# A helical minibinder against a CENP-V/GFA domain protein

Our target was a CENP-V/GFA domain-containing protein from Protostomia, and the sequence may cover just one domain of it.

The target sequence: MTSEENSNKTEGEEQTPVKLVEITGGCHCGAVRYKAKTIEDVVLCDCNCSICAKKRLNGFVVRKEDFILLQGADNITIYTFNTGQAKHMFCKTCGVQSFYIPRSDPEGYSIMINCVDPGTVKSATKEAFDGRNWEQAVLTKHF

The starting minibinder, 84 residues long: QPSLEYRIWRIERLIKILERMLAEYQRKLAEAERRGASPERIEEYREMLRRIRRRIRKQRRKLARKERERARLERRERRRRHHQ

The two are predicted to dock like this:
Amino acid sequence: MTSEENSNKTEGEEQTPVKLVEITGGCHCGAVRYKAKTIEDVVLCDCNCSICAKKRLNGFVVRKEDFILLQGADNITIYTFNTGQAKHMFCKTCGVQSFYIPRSDPEGYSIMINCVDPGTVKSATKEAFDGRNWEQAVLTKHF
Amino acid sequence: QPSLEYRIWRIERLIKILERMLAEYQRKLAEAERRGASPERIEEYREMLRRIRRRIRKQRRKLARKERERARLERRERRRRHHQ
Repeated sequence: MTSEENSNKTEGEEQTPVKLVEITGGCHCGAVRYKAKTIEDVVLCDCNCSICAKKRLNGFVVRKEDFILLQGADNITIYTFNTGQAKHMFCKTCGVQSFYIPRSDPEGYSIMINCVDPGTVKSATKEAFDGRNWEQAVLTKHF
Repeated sequence: QPSLEYRIWRIERLIKILERMLAEYQRKLAEAERRGASPERIEEYREMLRRIRRRIRKQRRKLARKERERARLERRERRRRHHQ
């Protein structure tokens, strides 16, 4: 049962929980589609590592239990490199990457904001992440 | 505004990331010691381990505070429903 947050909550005040919303998205050709649950105001990881820069990836992480691949499991190419911790997944027909499994969250998915269908995410703010120096970035990153 | 439950999940997420990094550096240190690596290399791994452990402790304290807040709110909500 997940719901609500209000960082300004004080003792004795009552507030309605902030709810999760359902989002949908996918590749360009429609072969890969998913749905997921997230908050309306997402914070994007703006990573400077080479693959994120080359693919122009900006995404936010959702839990595995909040993600459902609706179609296209057999239409996905998986690319790994170096340690193989991140699994970059994209449509083998159109090449578009709508999500992937990030190094930081092997039991989660990073959702690419540009591939989310319009109408559910209310705002998206970017937070820089120095992925070229990943360990130092994790040690200093404020989540 | 993120919910209290979502903020707790984010802290738990960071702790899991840090714990995986801790295990990785523990392995690196053990290998470096076995291979007779330079004292400078060994100290680099030890300093990294100290930093990771400090960050985990900080995040665990933050998590505990948030979990107490969630429990307090859940008790208040149960009490209100009981009187209805």

The site ran from the target's I39 and V61, across a loop carrying S104, D105 and P106, to a helix bearing W134, V138 and L139, and on to the terminal F143. The binder laid its first helix along this surface, while its second helix leaned on the target's L139.

Every structure and effect described here came from comparing computer predictions of the interface, not from measurement. Each round made one or two substitutions in the template, meaning the best design up to that point.

## The binder's N-terminal loop and second helix

Round one tested P2L/K62H, and the verdict was a predicted gain. The binder's P2 had rested on the target's I39, whereas leucine, in a shifted pose, only grazed target D41 and V43. Binder K62 had brushed target F143, and histidine found no regular partner at this stage. These contacts did not explain the gain, and neither substitution could claim it alone. Both entered the template.

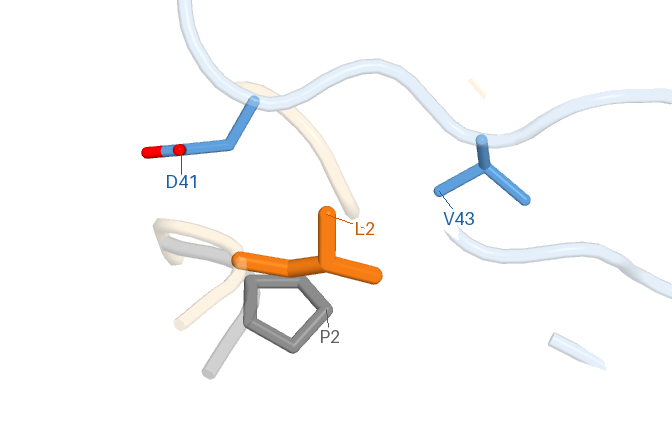
P2L beside target D41 and V43, with the old binder overlaid on the new pose, the old side chain gray, the new one orange and target residues blue. Only one of the repeated predictions is pictured each time, with dashes for its possible hydrogen bonds; the text goes by what most predictions agree on, which may be fewer bonds.

In round two, predicted binding after E77R was on par with that of the template. The glutamate, far along the binder's second helix, had made no lasting contact. The pose moved and arginine just reached the target's T16, apparently too light a touch to matter. The template stood.

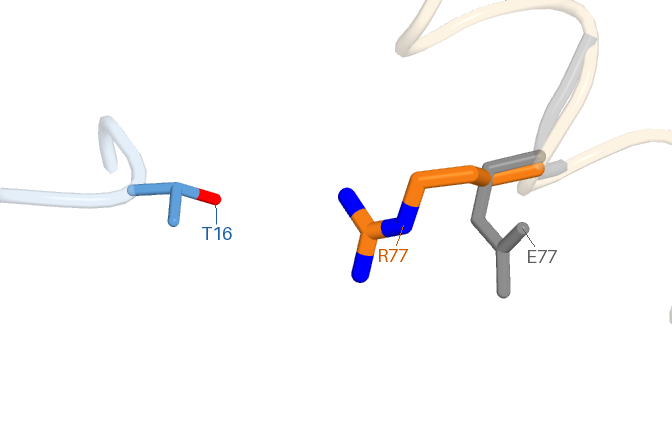
E77R near target T16, with the old binder overlaid on the new pose.

## The binder's first helix and C-terminal end

With I17R engineered into the binder in round three, the target was expected to find it a looser partner. Isoleucine had nestled against target S104, W134 and V138. Arginine added a hydrogen bond to the S104 backbone and a salt bridge to target D105, but gave up W134. As the pose shifted, binder R13 lost its own hydrogen bond to S104, while binder R80 paired with target E14. The new polar contacts probably could not repay the cost of fitting a long, charged side chain into a partly hydrophobic spot. Isoleucine stayed.

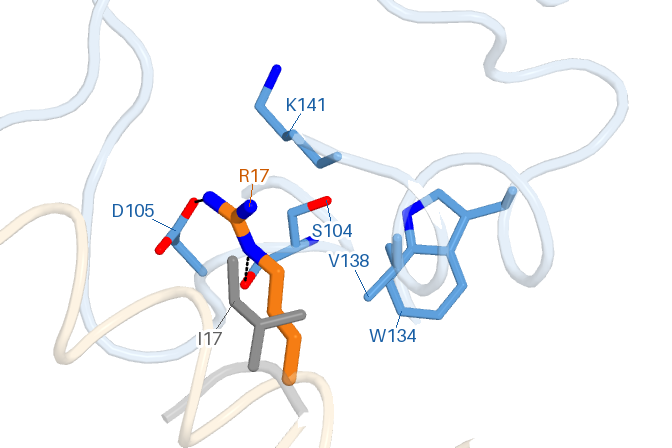
I17R among target S104, D105, W134, V138 and K141.

Round four brought E67R/R81H, and the computed verdict was neutral. Although the pose changed, neither binder position held on to the target before or after, which may be why even a charge reversal passed unnoticed. Neither substitution was kept.

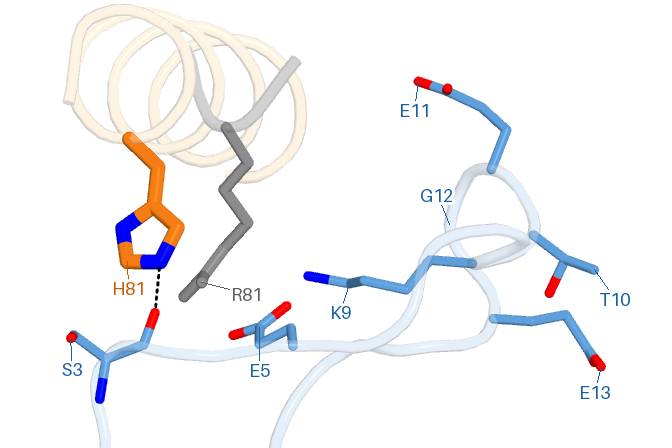
R81H with the target's N-terminal stretch, including K9, T10, E11 and E13.

In round five, modelled binding after R13K/E74Y was far worse than the template's. The binder's R13 had lain against target V61 and D105, hydrogen-bonded to S104 and formed a salt bridge with D105. Lysine retained only the packing on D105, and in the altered pose binder M21 came away from target W134. Binder position 74 had no steady contact either way, so suspicion fell on R13K, though it was not tested alone. Lysine preserves the charge, but lacks the flat guanidinium group that lets arginine engage several neighbours at once. The pair was discarded.

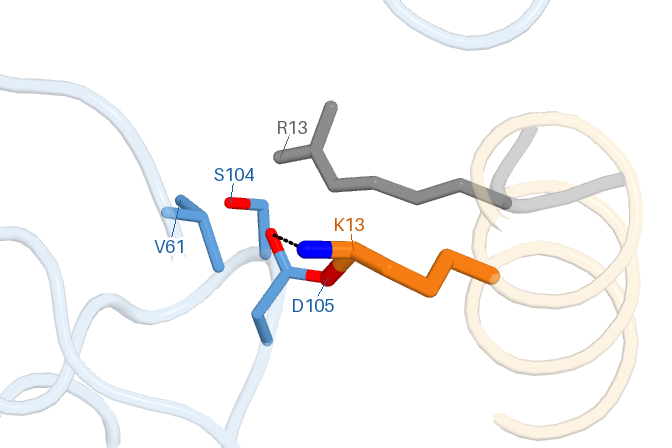
R13K beside target V61, S104 and D105.

Given L14Y/E77R in round six, the binder was predicted to be an essentially unchanged partner. Its L14 had leaned on target F143. Tyrosine kept that contact, pressed against target V138 and hydrogen-bonded to its backbone, while the new R77 packed against target Q15 and bonded to its backbone. But the pose shifted, binder R13 lost its hydrogen bond to target S104, and binder L18 left V138. Gains and losses seemed to cancel, and the template remained.

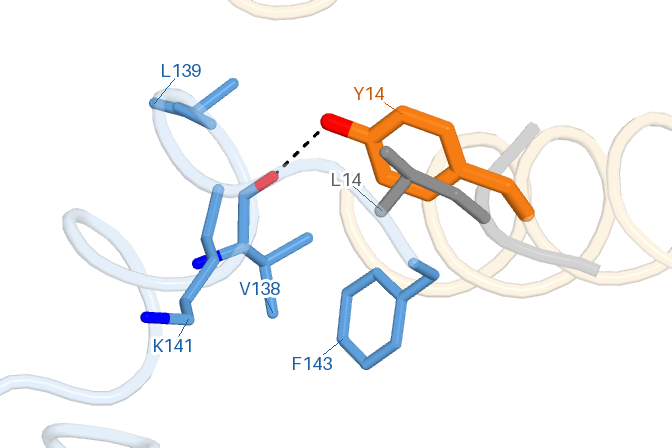
L14Y among target V138, L139, K141 and F143.

Round seven tried L14Y/R81H, and the prediction came back neutral. Tyrosine again bonded to the target's V138 backbone, this time packing against K141 as well as V138 and F143. Binder position 81 stayed out of steady contact. Once more the pose moved and binder R13 lost its hydrogen bond to target S104, suggesting that the larger ring made its contacts at a price further along the site. Nothing was carried forward.

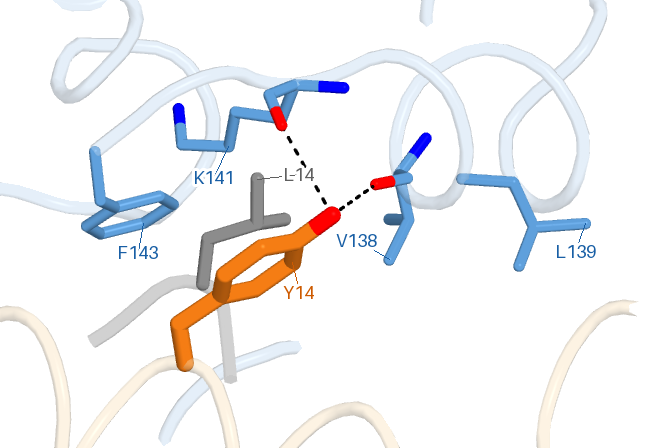
L14Y from the L14Y/R81H pair, with target V138, L139, K141 and F143.

In round eight, computed binding after E24P/E74R was worse than the template's. The binder's E24 had sat close to the target's E135, two negative charges side by side. Proline removed that pairing, binder M21 gained contact with target V138, and position 74 still had no regular partner. So the contacts offered no reason for the loss. One plausible cause was the backbone, since proline lacks the amide hydrogen that a helix normally uses. Both substitutions were dropped.

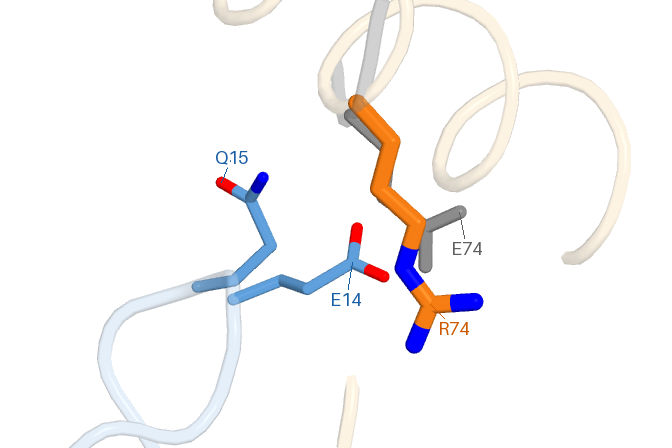
E74R near target E14 and Q15, with the old binder overlaid on the new pose.

## The two ends of the target chain

With S3P/E5G built into the binder in round nine, the target was expected to find it a tighter partner. The two positions traded roles at the target's V18: proline settled against it where serine had only skimmed it, and glycine hardly reached it where glutamate had packed. Proline sat in a loop here, and its rigid, nonpolar ring may have suited the valine, although the two effects could not be separated. The pose shifted and binder R13 lost its hydrogen bond to target S104, so that bond appeared dispensable. Both substitutions joined the template.

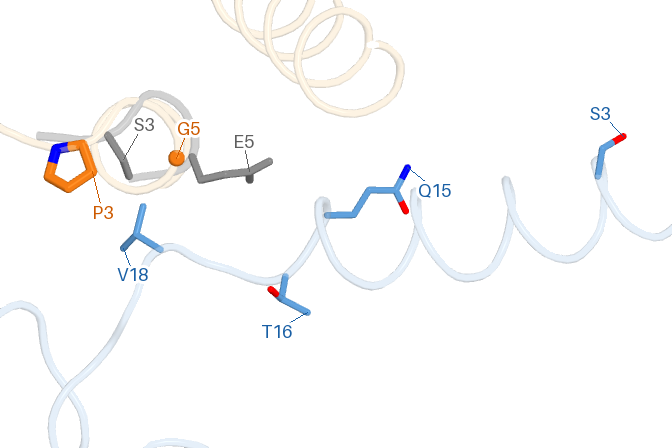
The binder's S3P and E5G, with the target's own S3, Q15, T16 and V18.

Round ten took R81H alone, and the modelled verdict was neutral. In the new template, binder R81 lay against target E14 and formed a salt bridge with it. Histidine lost both interactions, which suggested that this outlying charge pair contributed little. Arginine was retained.

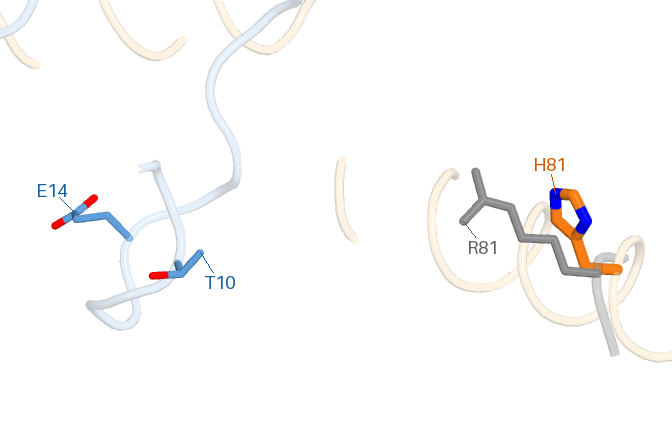
R81H near target T10 and E14.

In round eleven, predicted binding after L14Y/R81H fell below that of the template. Binder L14 by now touched both K141 and F143 of the target. Tyrosine added packing on V138 and hydrogen bonds to the backbones of V138 and K141, while histidine again let go of target E14. The pose shifted, taking binder P3 off target V18 and binder W9 off target V61. Because R81H alone had been neutral, tyrosine was the likelier cause, and the pair was set aside. Notice that the same pair had been harmless on the earlier template.

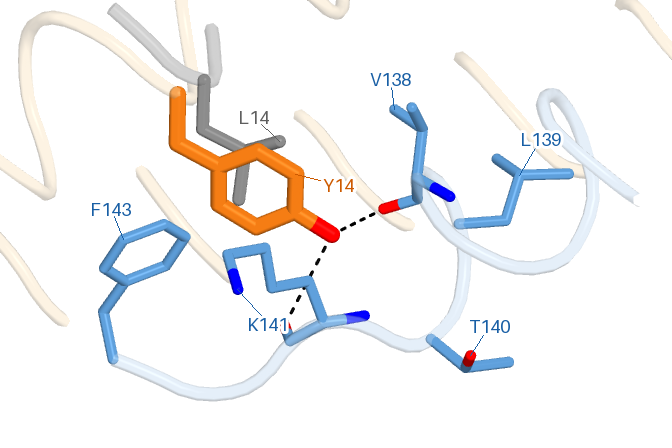
L14Y among target V138, L139, T140, K141 and F143.

## The target's S104 loop

Carrying R13H/I17N in round twelve, the binder was modelled as a looser partner. Histidine still touched target D105, but lost arginine's salt bridge there and its contact with V61. Asparagine hydrogen-bonded to the target's S104 backbone and kept W134, but no longer reached V138. The pose also rearranged: binder Y6 moved from target I39 to R63, for example, and binder R10 lost a salt bridge to target E127. Either substitution could have been responsible, and neither was adopted.

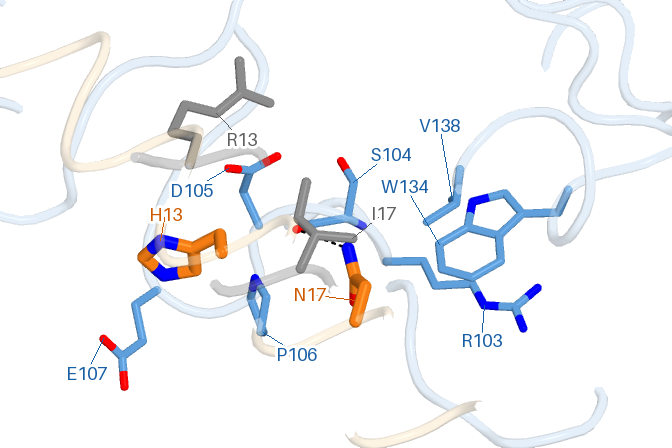
I17N and R13H beside target residues R103 to E107, W134 and V138.

Round thirteen tested I17T, for a predicted gain. Threonine preserved isoleucine's packing on target W134 and V138, and exchanged its packing on S104 for a hydrogen bond to that residue's backbone. Elsewhere, binder W9 picked up target V62, and binder R10 no longer crowded the like charge of target K141. Threonine is branched like isoleucine, with a methyl group and a hydroxyl, and that probably suited a spot with one greasy side and one polar side. Arginine and asparagine had bonded to the same backbone, but each had surrendered a hydrophobic contact. I17T went into the template.

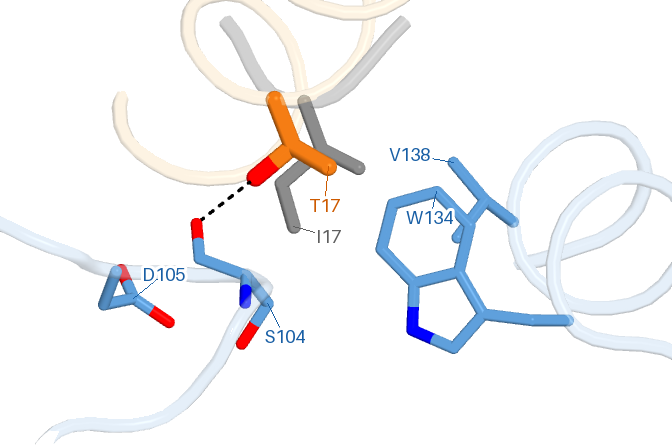
I17T among target S104, D105, W134 and V138.

## The target surface from W134 to F143

In round fourteen, binding after R10I/I11Y was computed to be far weaker than the template's. Isoleucine at position 10 still lay on target F143, but could not replace arginine's salt bridge to E127. Tyrosine at position 11 lost the faint touch that I11 had made on F143. With the shift in pose, binder L2, L14 and R55 parted from target V43, K141 and T140, respectively. The missing salt bridge was a reasonable suspect, although the bulky tyrosine could have contributed. The template was left alone.

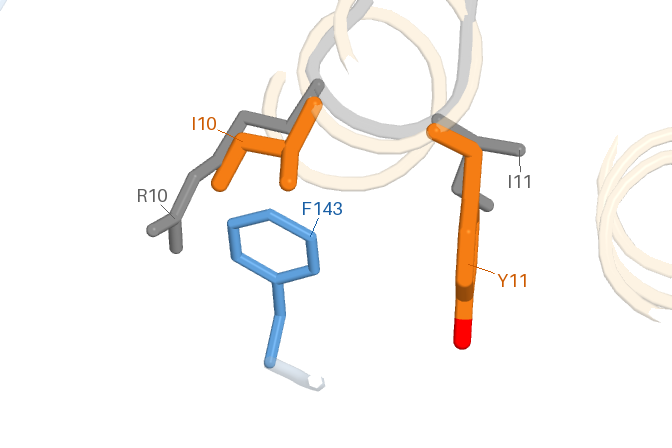
R10I and I11Y near target F143, with the old binder overlaid on the new pose.

With E24R/R75K introduced in round fifteen, the target was predicted to find the binder a much looser partner. Arginine turned the like-charge pairing with target E135 into a salt bridge, and binder position 75 had no stable contact before or after. On paper that looked attractive, and the contacts did not account for so large a loss. The pair was rejected.

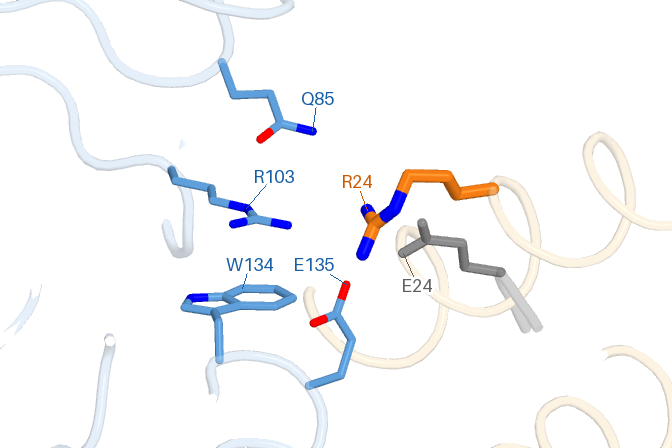
E24R with target Q85, R103, W134 and E135.

Round sixteen examined T17L, and the verdict was a predicted loss. Leucine packed against target S104, W134 and V138, but its side chain could not hydrogen-bond to the S104 backbone. Binder M21 gained contact with V138, and binder E24 no longer sat close to target E135, yet neither change made up the difference. This supported the idea that threonine's hydroxyl mattered, and T17 stayed.

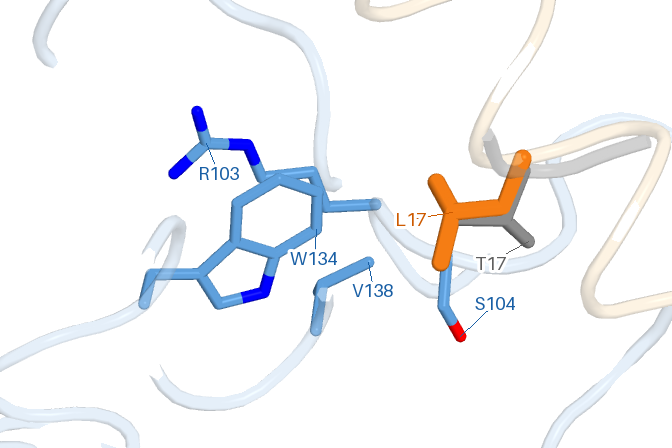
T17L among target R103, S104, W134 and V138.

In round seventeen, expected binding after I11L was about level with the template's. Leucine rested on target F143, which isoleucine had only brushed. However, binder H62 had by then acquired a hydrogen bond to the F143 backbone, and this disappeared. One contact may simply have offset the other, and the substitution was not kept.

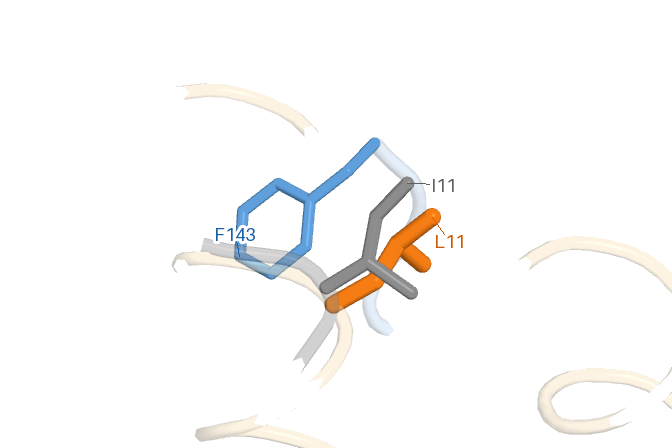
I11L beside target F143.

## The interface as a whole

The best design was therefore the template from round thirteen, carrying P2L/S3P/E5G/I17T/K62H. It was predicted to bind far better than the starting design, and its interface was modelled with confidence.

Its sequence: QLPLGYRIWRIERLIKTLERMLAEYQRKLAEAERRGASPERIEEYREMLRRIRRRIRKQRRHLARKERERARLERRERRRRHHQ

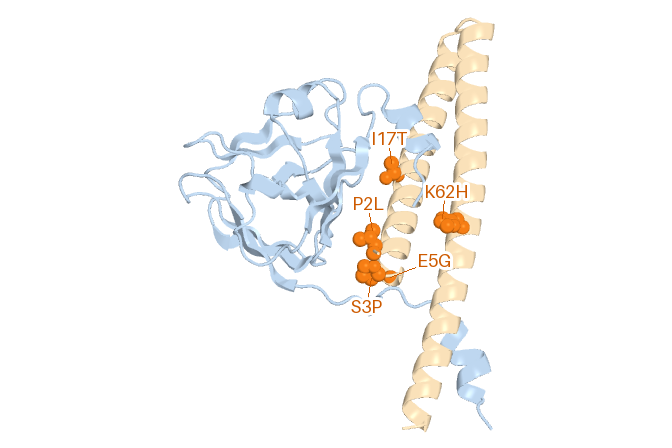
The whole final complex, with the target pale blue, the binder pale orange and the side chains that differ from the start as orange spheres.

So what did this target want? At binder position 17, the predictions favored threonine, a small side chain that bonded to the target's S104 backbone while still touching W134 and V138. They favored keeping arginines at binder positions 10 and 13, opposite target E127 and D105, though that evidence came from paired substitutions. In the binder's N-terminal loop, they favored designs with nonpolar L2 and P3 against target V43 and V18, which arrived together with H62 and G5. Leucine was enough at position 14, against target K141 and F143.

Other contacts were present but never tested by substitution. These included binder Y6 on target I39, binder W9 on the target's V61 to R63 strand, and binder M21, M48, I52 and R55 around target L139.

The predictions disfavored arginine or leucine at position 17, and tyrosine at position 14 never came with a gain. Both pairs that replaced binder E24 fared worse, despite its awkward-looking charge, while changes near the binder's C-terminus brought no evident benefit. Overall, the predictions favored a new polar contact where the packing around it survived.